Designing a helical minibinder against an ArsR-type domain

A phenylalanine, flanked by small helical residues and aliphatic side chains, is the most distinctive feature of this site. The target is an HTH arsR-type domain-containing protein from Pseudomonadota, and the binder is an 83-residue minibinder. All structures and binding outcomes here come from computation, and none has been measured.

Target sequence: MLESDVQPLSAGQVEDVAEVFRLLGEPNRLRIVLACLDGAHEVGEIVERLGLSQSLTSHHLRLLRTARILRAERRGRHVAYALDDDHVRDVVANMVAHLTEAHDHHGHSHPPHDGDLDQSEGAER

Starting binder: SEEEEEEEELERALETLVEAMENFLETVEEEAKKGGDPRIVRVAKAILAFGLYVMLYYVRERIGNEELVEWLEDMMEELAKVS

Predicted complex (target, then binder):
Amino acid sequence: MLESDVQPLSAGQVEDVAEVFRLLGEPNRLRIVLACLDGAHEVGEIVERLGLSQSLTSHHLRLLRTARILRAERRGRHVAYALDDDHVRDVVANMVAHLTEAHDHHGHSHPPHDGDLDQSEGAER
Amino acid sequence: SEEEEEEEELERALETLVEAMENFLETVEEEAKKGGDPRIVRVAKAILAFGLYVMLYYVRERIGNEELVEWLEDMMEELAKVS
Repeated sequence: MLESDVQPLSAGQVEDVAEVFRLLGEPNRLRIVLACLDGAHEVGEIVERLGLSQSLTSHHLRLLRTARILRAERRGRHVAYALDDDHVRDVVANMVAHLTEAHDHHGHSHPPHDGDLDQSEGAER
Repeated sequence: SEEEEEEEELERALETLVEAMENFLETVEEEAKKGGDPRIVRVAKAILAFGLYVMLYYVRERIGNEELVEWLEDMMEELAKVS
């Protein structure tokens, strides 16, 4: 058996990540999430920006909120939606922390840009 | 045994995750093909590429399931073709 300092992923953690990918695998939900990258937006703003019906947009927002991809913020009589950064970050960070060594954290593991990744693999064989 | 049951649960969850990543790949391919906003395609491609890289390392090093490795490698090749 391979010994490791990194804690293994649970099936539940894997299932949480799978749910994120499943939800983002619908084009309108992906567009809604990306529209909320820069801050909180009300349903009407998202509808106008994306050209979707209000009922369809509200349906997707409900799914994304239930899955904790977005969170709802109350603003007077209106509700705005923003990324639930803590939840999404926790899921991704658990995956990354599991695969890195105990002391070489994610702070430098970011790929610098597309060029670095696509140069090396094909040349070796 | 409990350990064997936990390993089987984990492998089933991994298969579910890889299927979800494959469906996301199809989404990225469709958005790119229809000439959608290139920033959306680029961000989605980066998210999926990072997820595939992490999963390939994990399955290869901790699980040892060659079917899943091949599946993930095929998806990485397909994603690389998305412009």

That phenylalanine is the target's Phe21. In the starting model, the binder's first helix surrounds it with Leu17, Ala20, Met21 and Phe24, and runs from target Ala11 to target Arg31. The second helix reaches target Leu34 near one end and target Met95, Val96 and Leu99 farther along. Each step makes its replacements in the binder, starting from the running best.

1. Once the p.Thr16Asp/p.Ile40Val variant is considered, binding is expected to increase relative to the starting design. Binder Thr16 only grazes target Ala18, whereas Asp16 lies against target Glu15, an unpromising pairing of negative charges. On the second helix, Val40 keeps the contact Ile40 makes with target Leu34. The pose shifts, bringing binder Val43 onto target Leu34 and taking binder Ala20 off target Arg22. The gain may come from this reseating, but neither replacement can be credited alone. Both are carried forward.

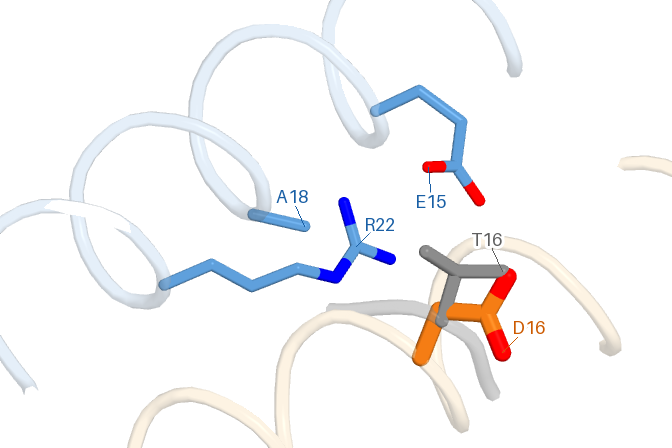
Close-up of p.Thr16Asp near target Glu15, Ala18 and Arg22, with the old side chain in gray, the new one in orange and target residues in blue. Dashes in these pictures mark polar contacts in a single prediction; the description keeps to bonds found in a majority of the models.

2. Introducing p.Ala44Met is predicted to raise binding to the target. Binder Ala44, on the second helix, hardly reaches target Leu30, while methionine rests against both Leu30 and Gly25. Binder Val43 also gains target Leu30, and binder Ile47 gains target Phe21. Glycine leaves room on a helix surface, and a flexible nonpolar side chain plausibly fills some of it. Met44 joins the running best.

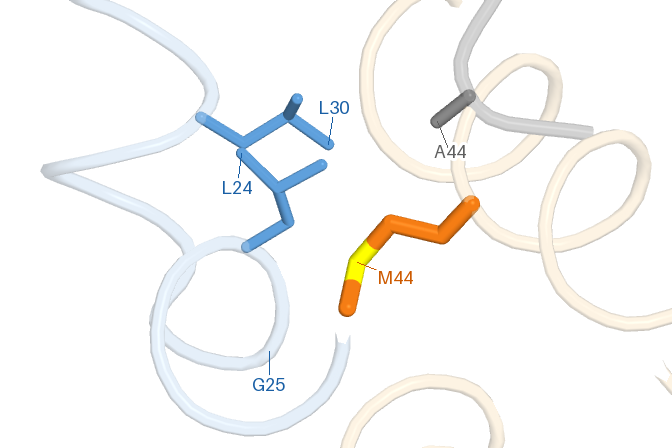
Close-up of p.Ala44Met with target Leu24, Gly25 and Leu30.

3. Under p.Leu10Ala/p.Met44Phe, predicted binding is much worse. Binder Leu10, on the first helix, brushes the target from Leu9 to Val14, and alanine retains only a faint touch on Ala11. Binder Phe44 keeps target Leu30 but trades Gly25 for Pro27. The pose moves, separating binder Leu14 from target Val14 and binder Arg39 from target Leu34. A salt bridge that the running best now has between binder Asp16 and target Arg22 also breaks. The rigid ring may fit poorly, though the shortened Leu10 could share the blame. Neither replacement is kept.

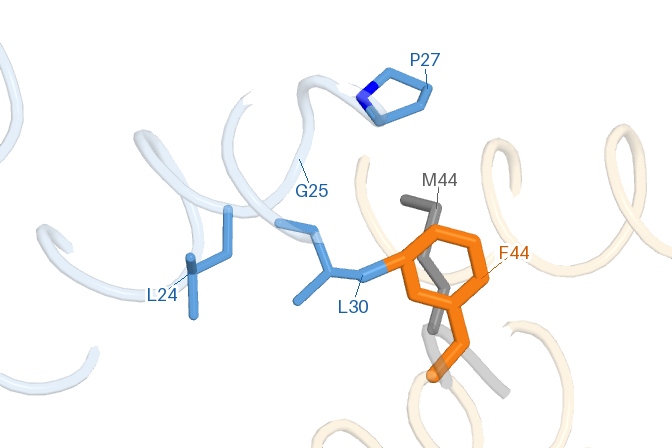
Close-up of p.Met44Phe with target Leu24, Gly25, Pro27 and Leu30.

4. p.Phe24Ser/p.Glu31Trp makes computed binding far weaker. In the running best, binder Phe24 lies across target Phe21, Leu24 and Gly25, and binder Glu31, farther along the first helix, rests on target Pro27. The variant has no reliable placement, so its contacts cannot be read. Swapping a ring for a small polar group probably empties a hydrophobic patch, although the bulky tryptophan may contribute. The pair is dropped.

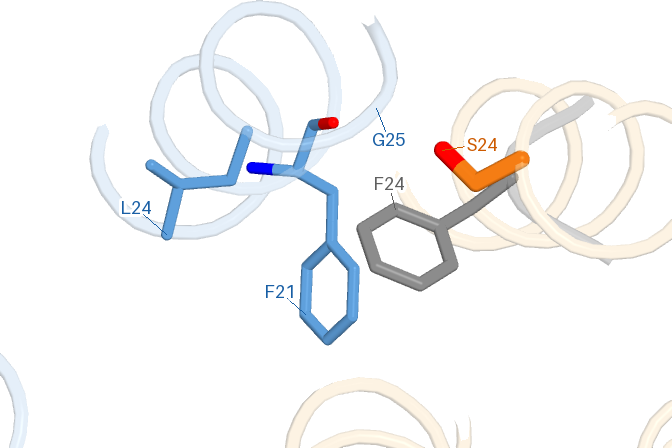
Close-up of p.Phe24Ser with target Phe21, Leu24 and Gly25, the variant laid onto the earlier design's pose.

5. Against the target, the p.Thr27Ser/p.Val40Leu variant is predicted to perform better than the running best. Binder Thr27, on the first helix, leans on target Pro27; serine instead hydrogen-bonds to the backbone of target Gly25. Binder Val40 by now contacts target Arg31, and the longer leucine adds Pro27 and Leu30. Binder Ile47, Tyr53 and Tyr58 gain target Leu30, Leu99 and His98, respectively. The Asp16 salt bridge goes, as do the contacts of binder Arg39 with target Leu34 and binder Val43 with target Leu30. A backbone hydrogen bond and broader nonpolar coverage seem to outweigh those losses, though their shares cannot be separated. Both replacements are kept.

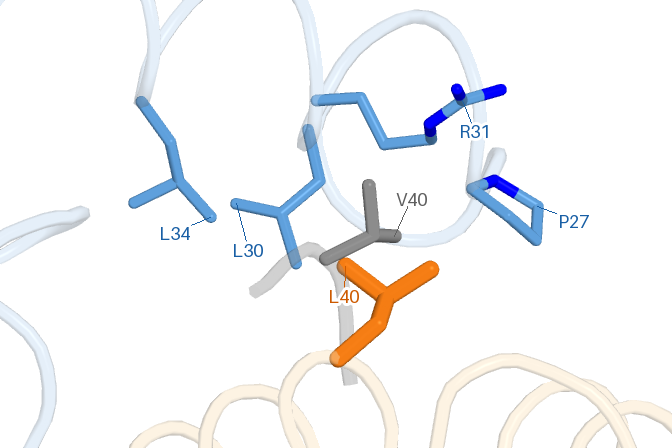
Close-up of p.Val40Leu with target Pro27, Leu30, Arg31 and Leu34.

6. With p.Leu10Ser/p.Phe24Met, binding is expected to fall far below the running best. The complex is too uncertain to show what replaces binder Leu10's light contacts near target Ala11, or binder Phe24's packing on target Phe21, Leu24 and Gly25. Methionine is hydrophobic but lacks a flat face, which may matter here. The polar Ser10 confounds that reading, and both are discarded.

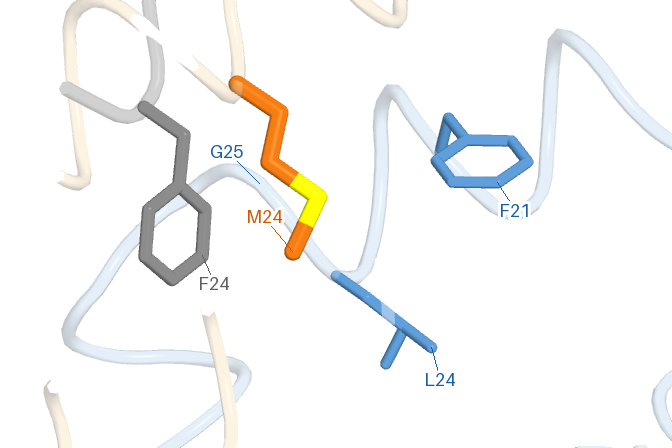
Close-up of p.Phe24Met with target Phe21, Leu24 and Gly25.

7. Introducing p.Phe24Gly is predicted to lower binding sharply. No dependable pose emerges, and this time a single replacement is responsible. Glycine removes the whole side chain that covers target Phe21, Leu24 and Gly25, and it also tends to destabilize helices. Either effect could explain the loss. The binder keeps Phe24.

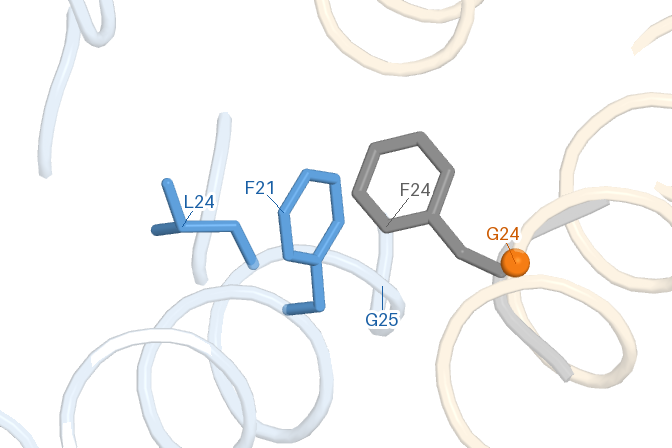
Close-up of p.Phe24Gly with target Phe21, Leu24 and Gly25, the variant laid onto the earlier design's pose.

8. Under p.Arg62Gln, modelled binding is essentially unaffected. Binder Arg62, on the second helix, hydrogen-bonds to target His98, which the shorter glutamine scarcely touches. Binder Leu48 meanwhile gains target Phe21. The hydrogen bond may be worth little, as is common where water competes for polar groups, or the new packing may offset it. The running best stays as it is.

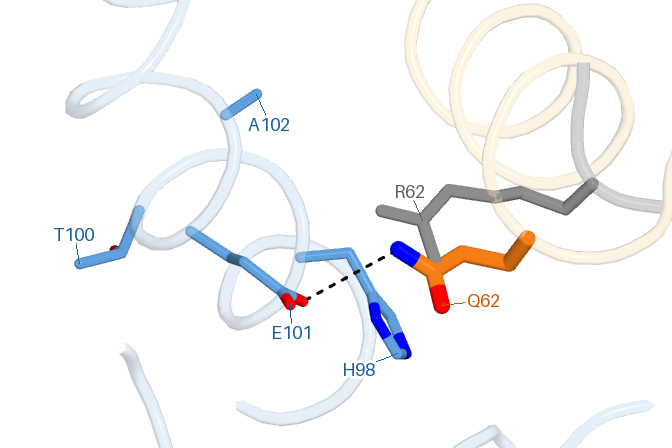
Close-up of p.Arg62Gln with target His98, Thr100, Glu101 and Ala102.

9. p.Met44Tyr makes predicted binding much weaker. Binder Met44 now sits only loosely against target Gly25, Pro27 and Leu30. Tyrosine presses on all of them and hydrogen-bonds to the Gly25 backbone, and binder Val43 regains target Leu30. However, the pose shifts, and binder Glu31, Phe50 and Tyr53 lose target Pro27, Val96 and Leu99, respectively. A ring here seems to win local contacts at the expense of the overall fit, which is consistent with the phenylalanine in step 3. Met44 stays.

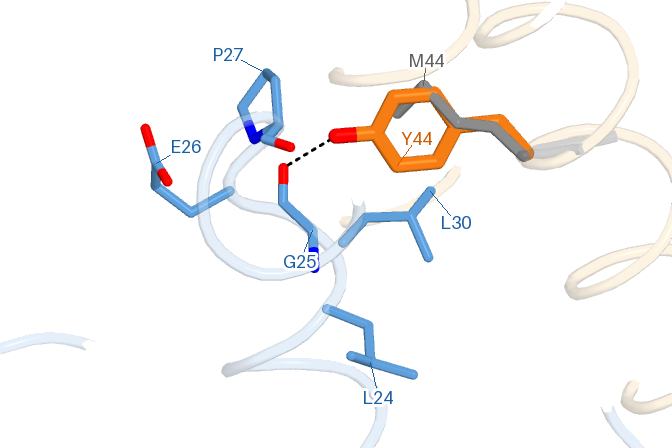
Close-up of p.Met44Tyr with target Gly25, Pro27 and Leu30, the old binder laid onto the new pose.

10. Against the target, the p.Ala20Asn/p.Phe24Leu variant is expected to perform far worse than the running best. Binder Ala20 normally sits against target Ala18, one helical turn from binder Phe24, but the variant cannot be placed with confidence. Leucine may cover the patch around target Phe21 less fully than a ring, and the larger, polar asparagine may crowd target Ala18. Neither is adopted.

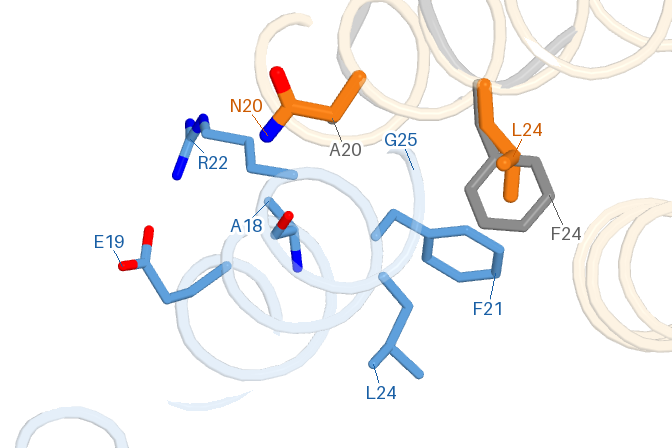
Close-up of p.Ala20Asn/p.Phe24Leu with target Ala18, Phe21, Leu24 and Gly25, the variant laid onto the earlier design's pose.

11. Once the p.Phe24Trp/p.Tyr58Lys variant is considered, binding is expected to decrease steeply. Binder Trp24 retains target Phe21, Leu24 and Gly25 and adds Leu30. On the second helix, Lys58 still touches target Leu9 but lacks Tyr58's hydrogen bond to that backbone and its contact with target His98. In the shifted pose, binder Ala46 and Ile47 gain target Leu99 and Met95, while binder Ala13, Glu31 and Phe50 lose target Glu15, Pro27 and Val96. An oversized ring, the missing tyrosine or both could be the cause. The variant is set aside.

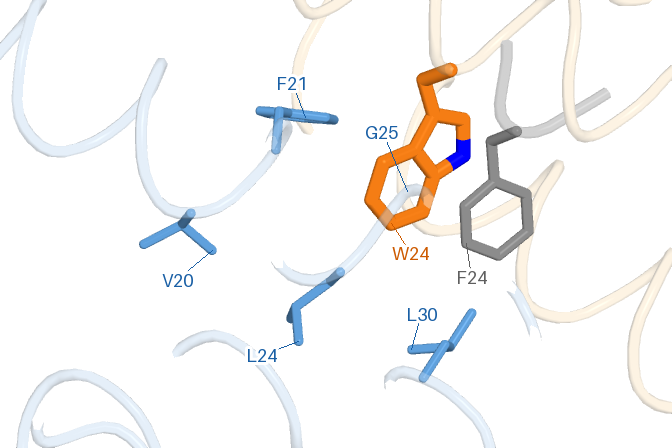
Close-up of p.Phe24Trp with target Phe21, Leu24, Gly25 and Leu30.

12. Introducing p.Ala13Ile is predicted to lower binding greatly. On the binder's first helix, isoleucine meets the same target residues as alanine: Ala11, Val14 and Glu15. The losses appear far away, where binder Glu31 leaves target Pro27 and binder Tyr58 leaves target His98. The local contacts do not explain this, though a branched side chain could act as a wedge between closely set helices. Ala13 is retained.

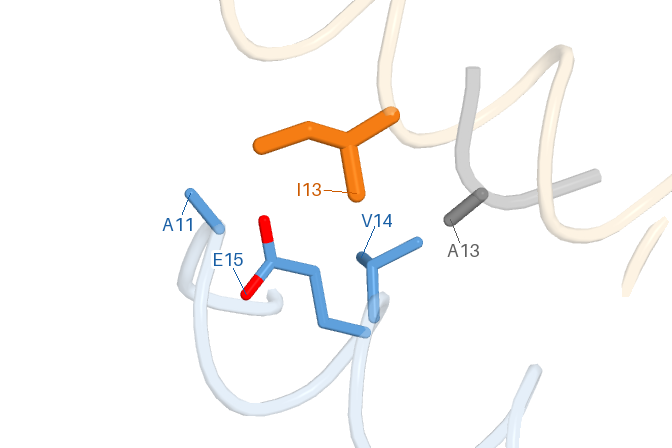
Close-up of p.Ala13Ile with target Ala11, Val14 and Glu15.

13. Under p.Arg12His, computed binding is about the same. Arginine and histidine at this first-helix position both merely skim target Glu15. Although arginine carries the opposite charge to glutamate, it seems too peripheral for that to count. The running best is unchanged.

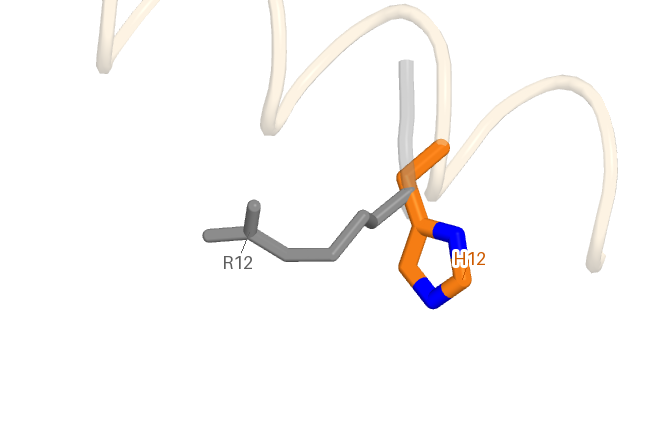
Close-up of p.Arg12His, with no target residue near enough to be drawn.

14. p.Asp16Ser/p.Tyr57Ala makes no appreciable difference to predicted binding. Binder Ser16 removes the like-charge pairing with target Glu15 and hydrogen-bonds to target Arg22. On the second helix, alanine gives up most of Tyr57's packing on target His98 and Leu99, while binder Leu48 gains target Phe21. A gain and a loss may cancel, or both positions may simply be tolerant. The pair is not carried forward.

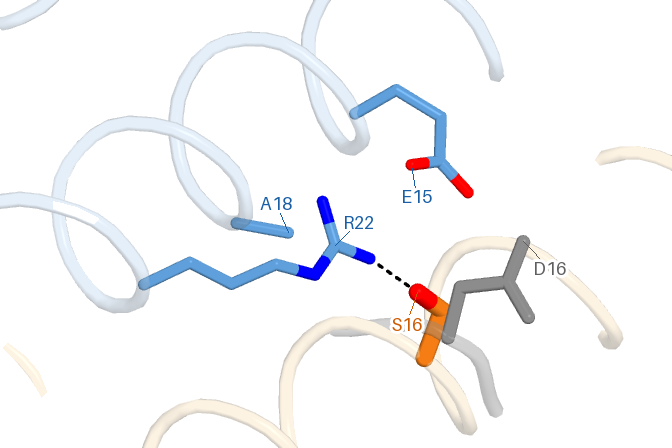
Close-up of p.Asp16Ser with target Glu15, Ala18 and Arg22.

15. Against the target, the p.Arg62Lys variant is modelled as performing on par with the running best. Lysine keeps the positive charge but loses the hydrogen bond to target His98, and only brushes target Val6. Together with step 8, this suggests that the bond is dispensable. Binder Arg62 remains.

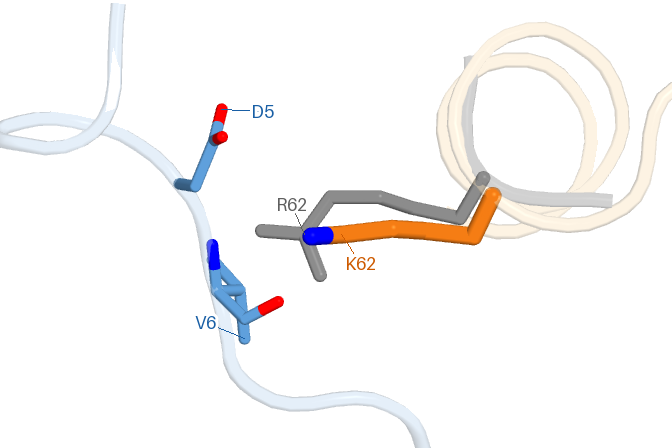
Close-up of p.Arg62Lys with target Asp5 and Val6, the old binder laid onto the new pose.

16. With p.Leu40Gln/p.Phe50Met, binding is expected to drop well below the running best. Binder Gln40 hydrogen-bonds to the backbone of target Pro27 and still meets Arg31, but gives up leucine's packing on Pro27 and Leu30. Binder Met50 keeps target Met95 without reaching Val96 as Phe50 does. Binder Tyr57 and Tyr58 also lose target Leu99 and His98, respectively. The new hydrogen bond apparently cannot repay the reduced nonpolar contact along the second helix. Both replacements are rejected.

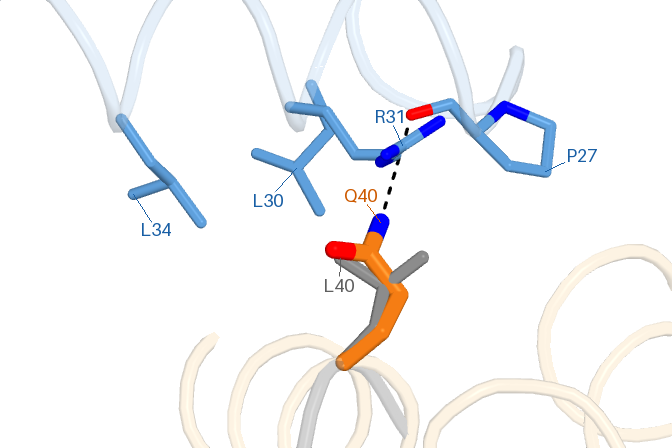
Close-up of p.Leu40Gln with target Pro27, Leu30, Arg31 and Leu34, the old binder laid onto the new pose.

17. Introducing p.Leu14Gln/p.Leu48Gln is predicted to lower binding substantially. Binder Leu14, on the first helix, packs against target Val14, which glutamine only grazes. Binder position 48, on the second helix, is marginal to target Phe21 with either side chain, yet binder Leu17 loses its hold on Phe21. Polar amides probably suit this greasy surface poorly, and they might also loosen the binder's own core. Both leucines stay.

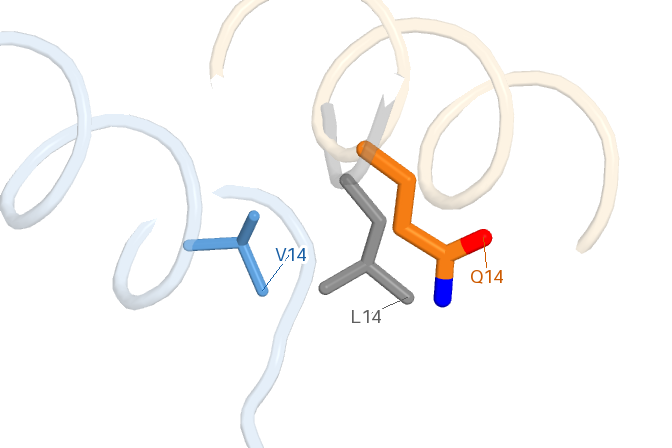
Close-up of p.Leu14Gln with target Val14, the old binder laid onto the new pose.

18. Under p.Phe24Ile/p.Val43Ile, predicted binding is far worse. In the running best, binder Val43 rests on target Leu34 and binder Phe24 covers the patch beside target Phe21; the variant yields no trustworthy pose. Isoleucine is probably a poor stand-in for the flat ring, although the extra bulk at position 43 is never tested alone. Neither replacement is kept.

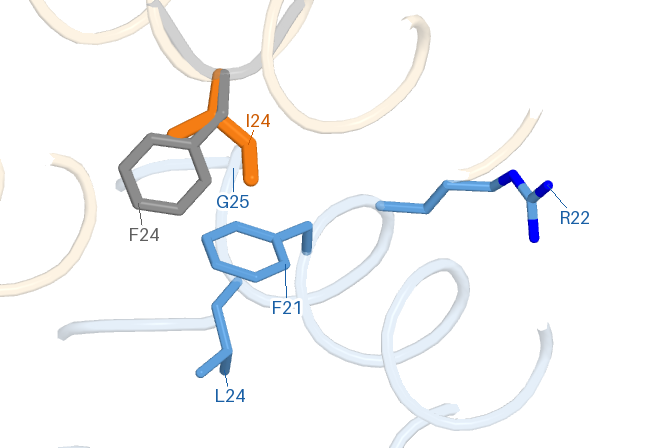
Close-up of p.Phe24Ile with target Phe21, Arg22, Leu24 and Gly25, the variant laid onto the earlier design's pose.

The best design overall comes from step 5 and differs from the start by p.Thr16Asp/p.Thr27Ser/p.Ile40Leu/p.Ala44Met. Its interface is modelled with confidence, and it is predicted to bind far better than the starting binder.

Final binder: SEEEEEEEELERALEDLVEAMENFLESVEEEAKKGGDPRLVRVMKAILAFGLYVMLYYVRERIGNEELVEWLEDMMEELAKVS

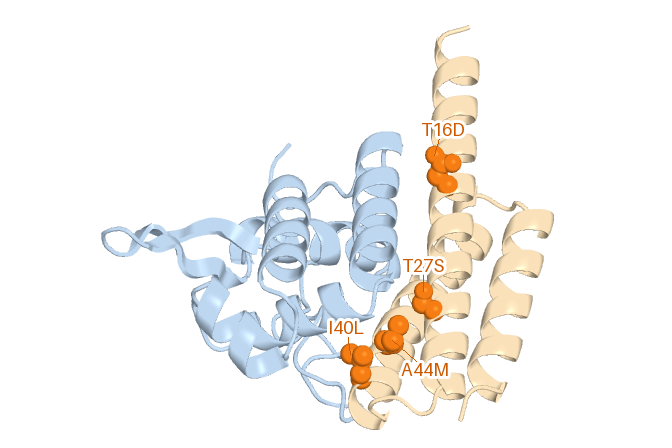
The whole final complex, with the target in pale blue, the binder in pale orange and the side chains that differ from the start as orange spheres.

For this target, the predictions favor a closely fitted, mostly nonpolar face built around target Phe21, Leu24 and Gly25. Binder Phe24 covers that patch, with Leu17, Met21 and Ile47 also meeting Phe21. Every variant without Phe24 fares much worse, though only glycine is tested alone. Toward target Ala11 and Val14, the models prefer a small Ala13 beside a hydrophobic Leu14. Around target Gly25, Pro27 and Leu30, they favor a flexible Met44 and the combination of Leu40 with a backbone-bonding Ser27. Binder Phe50 on target Met95 and Val96, and binder Tyr58 on target Leu9 and His98, look worth preserving, on evidence from paired replacements only.

Binder positions 12 and 62 appear tolerant, as may 16 and 57. The predictions argue against rings at position 44, branched bulk at 13, and polar substitutes for the interface leucines. They also give little reason to chase an extra hydrogen bond when it costs packing elsewhere.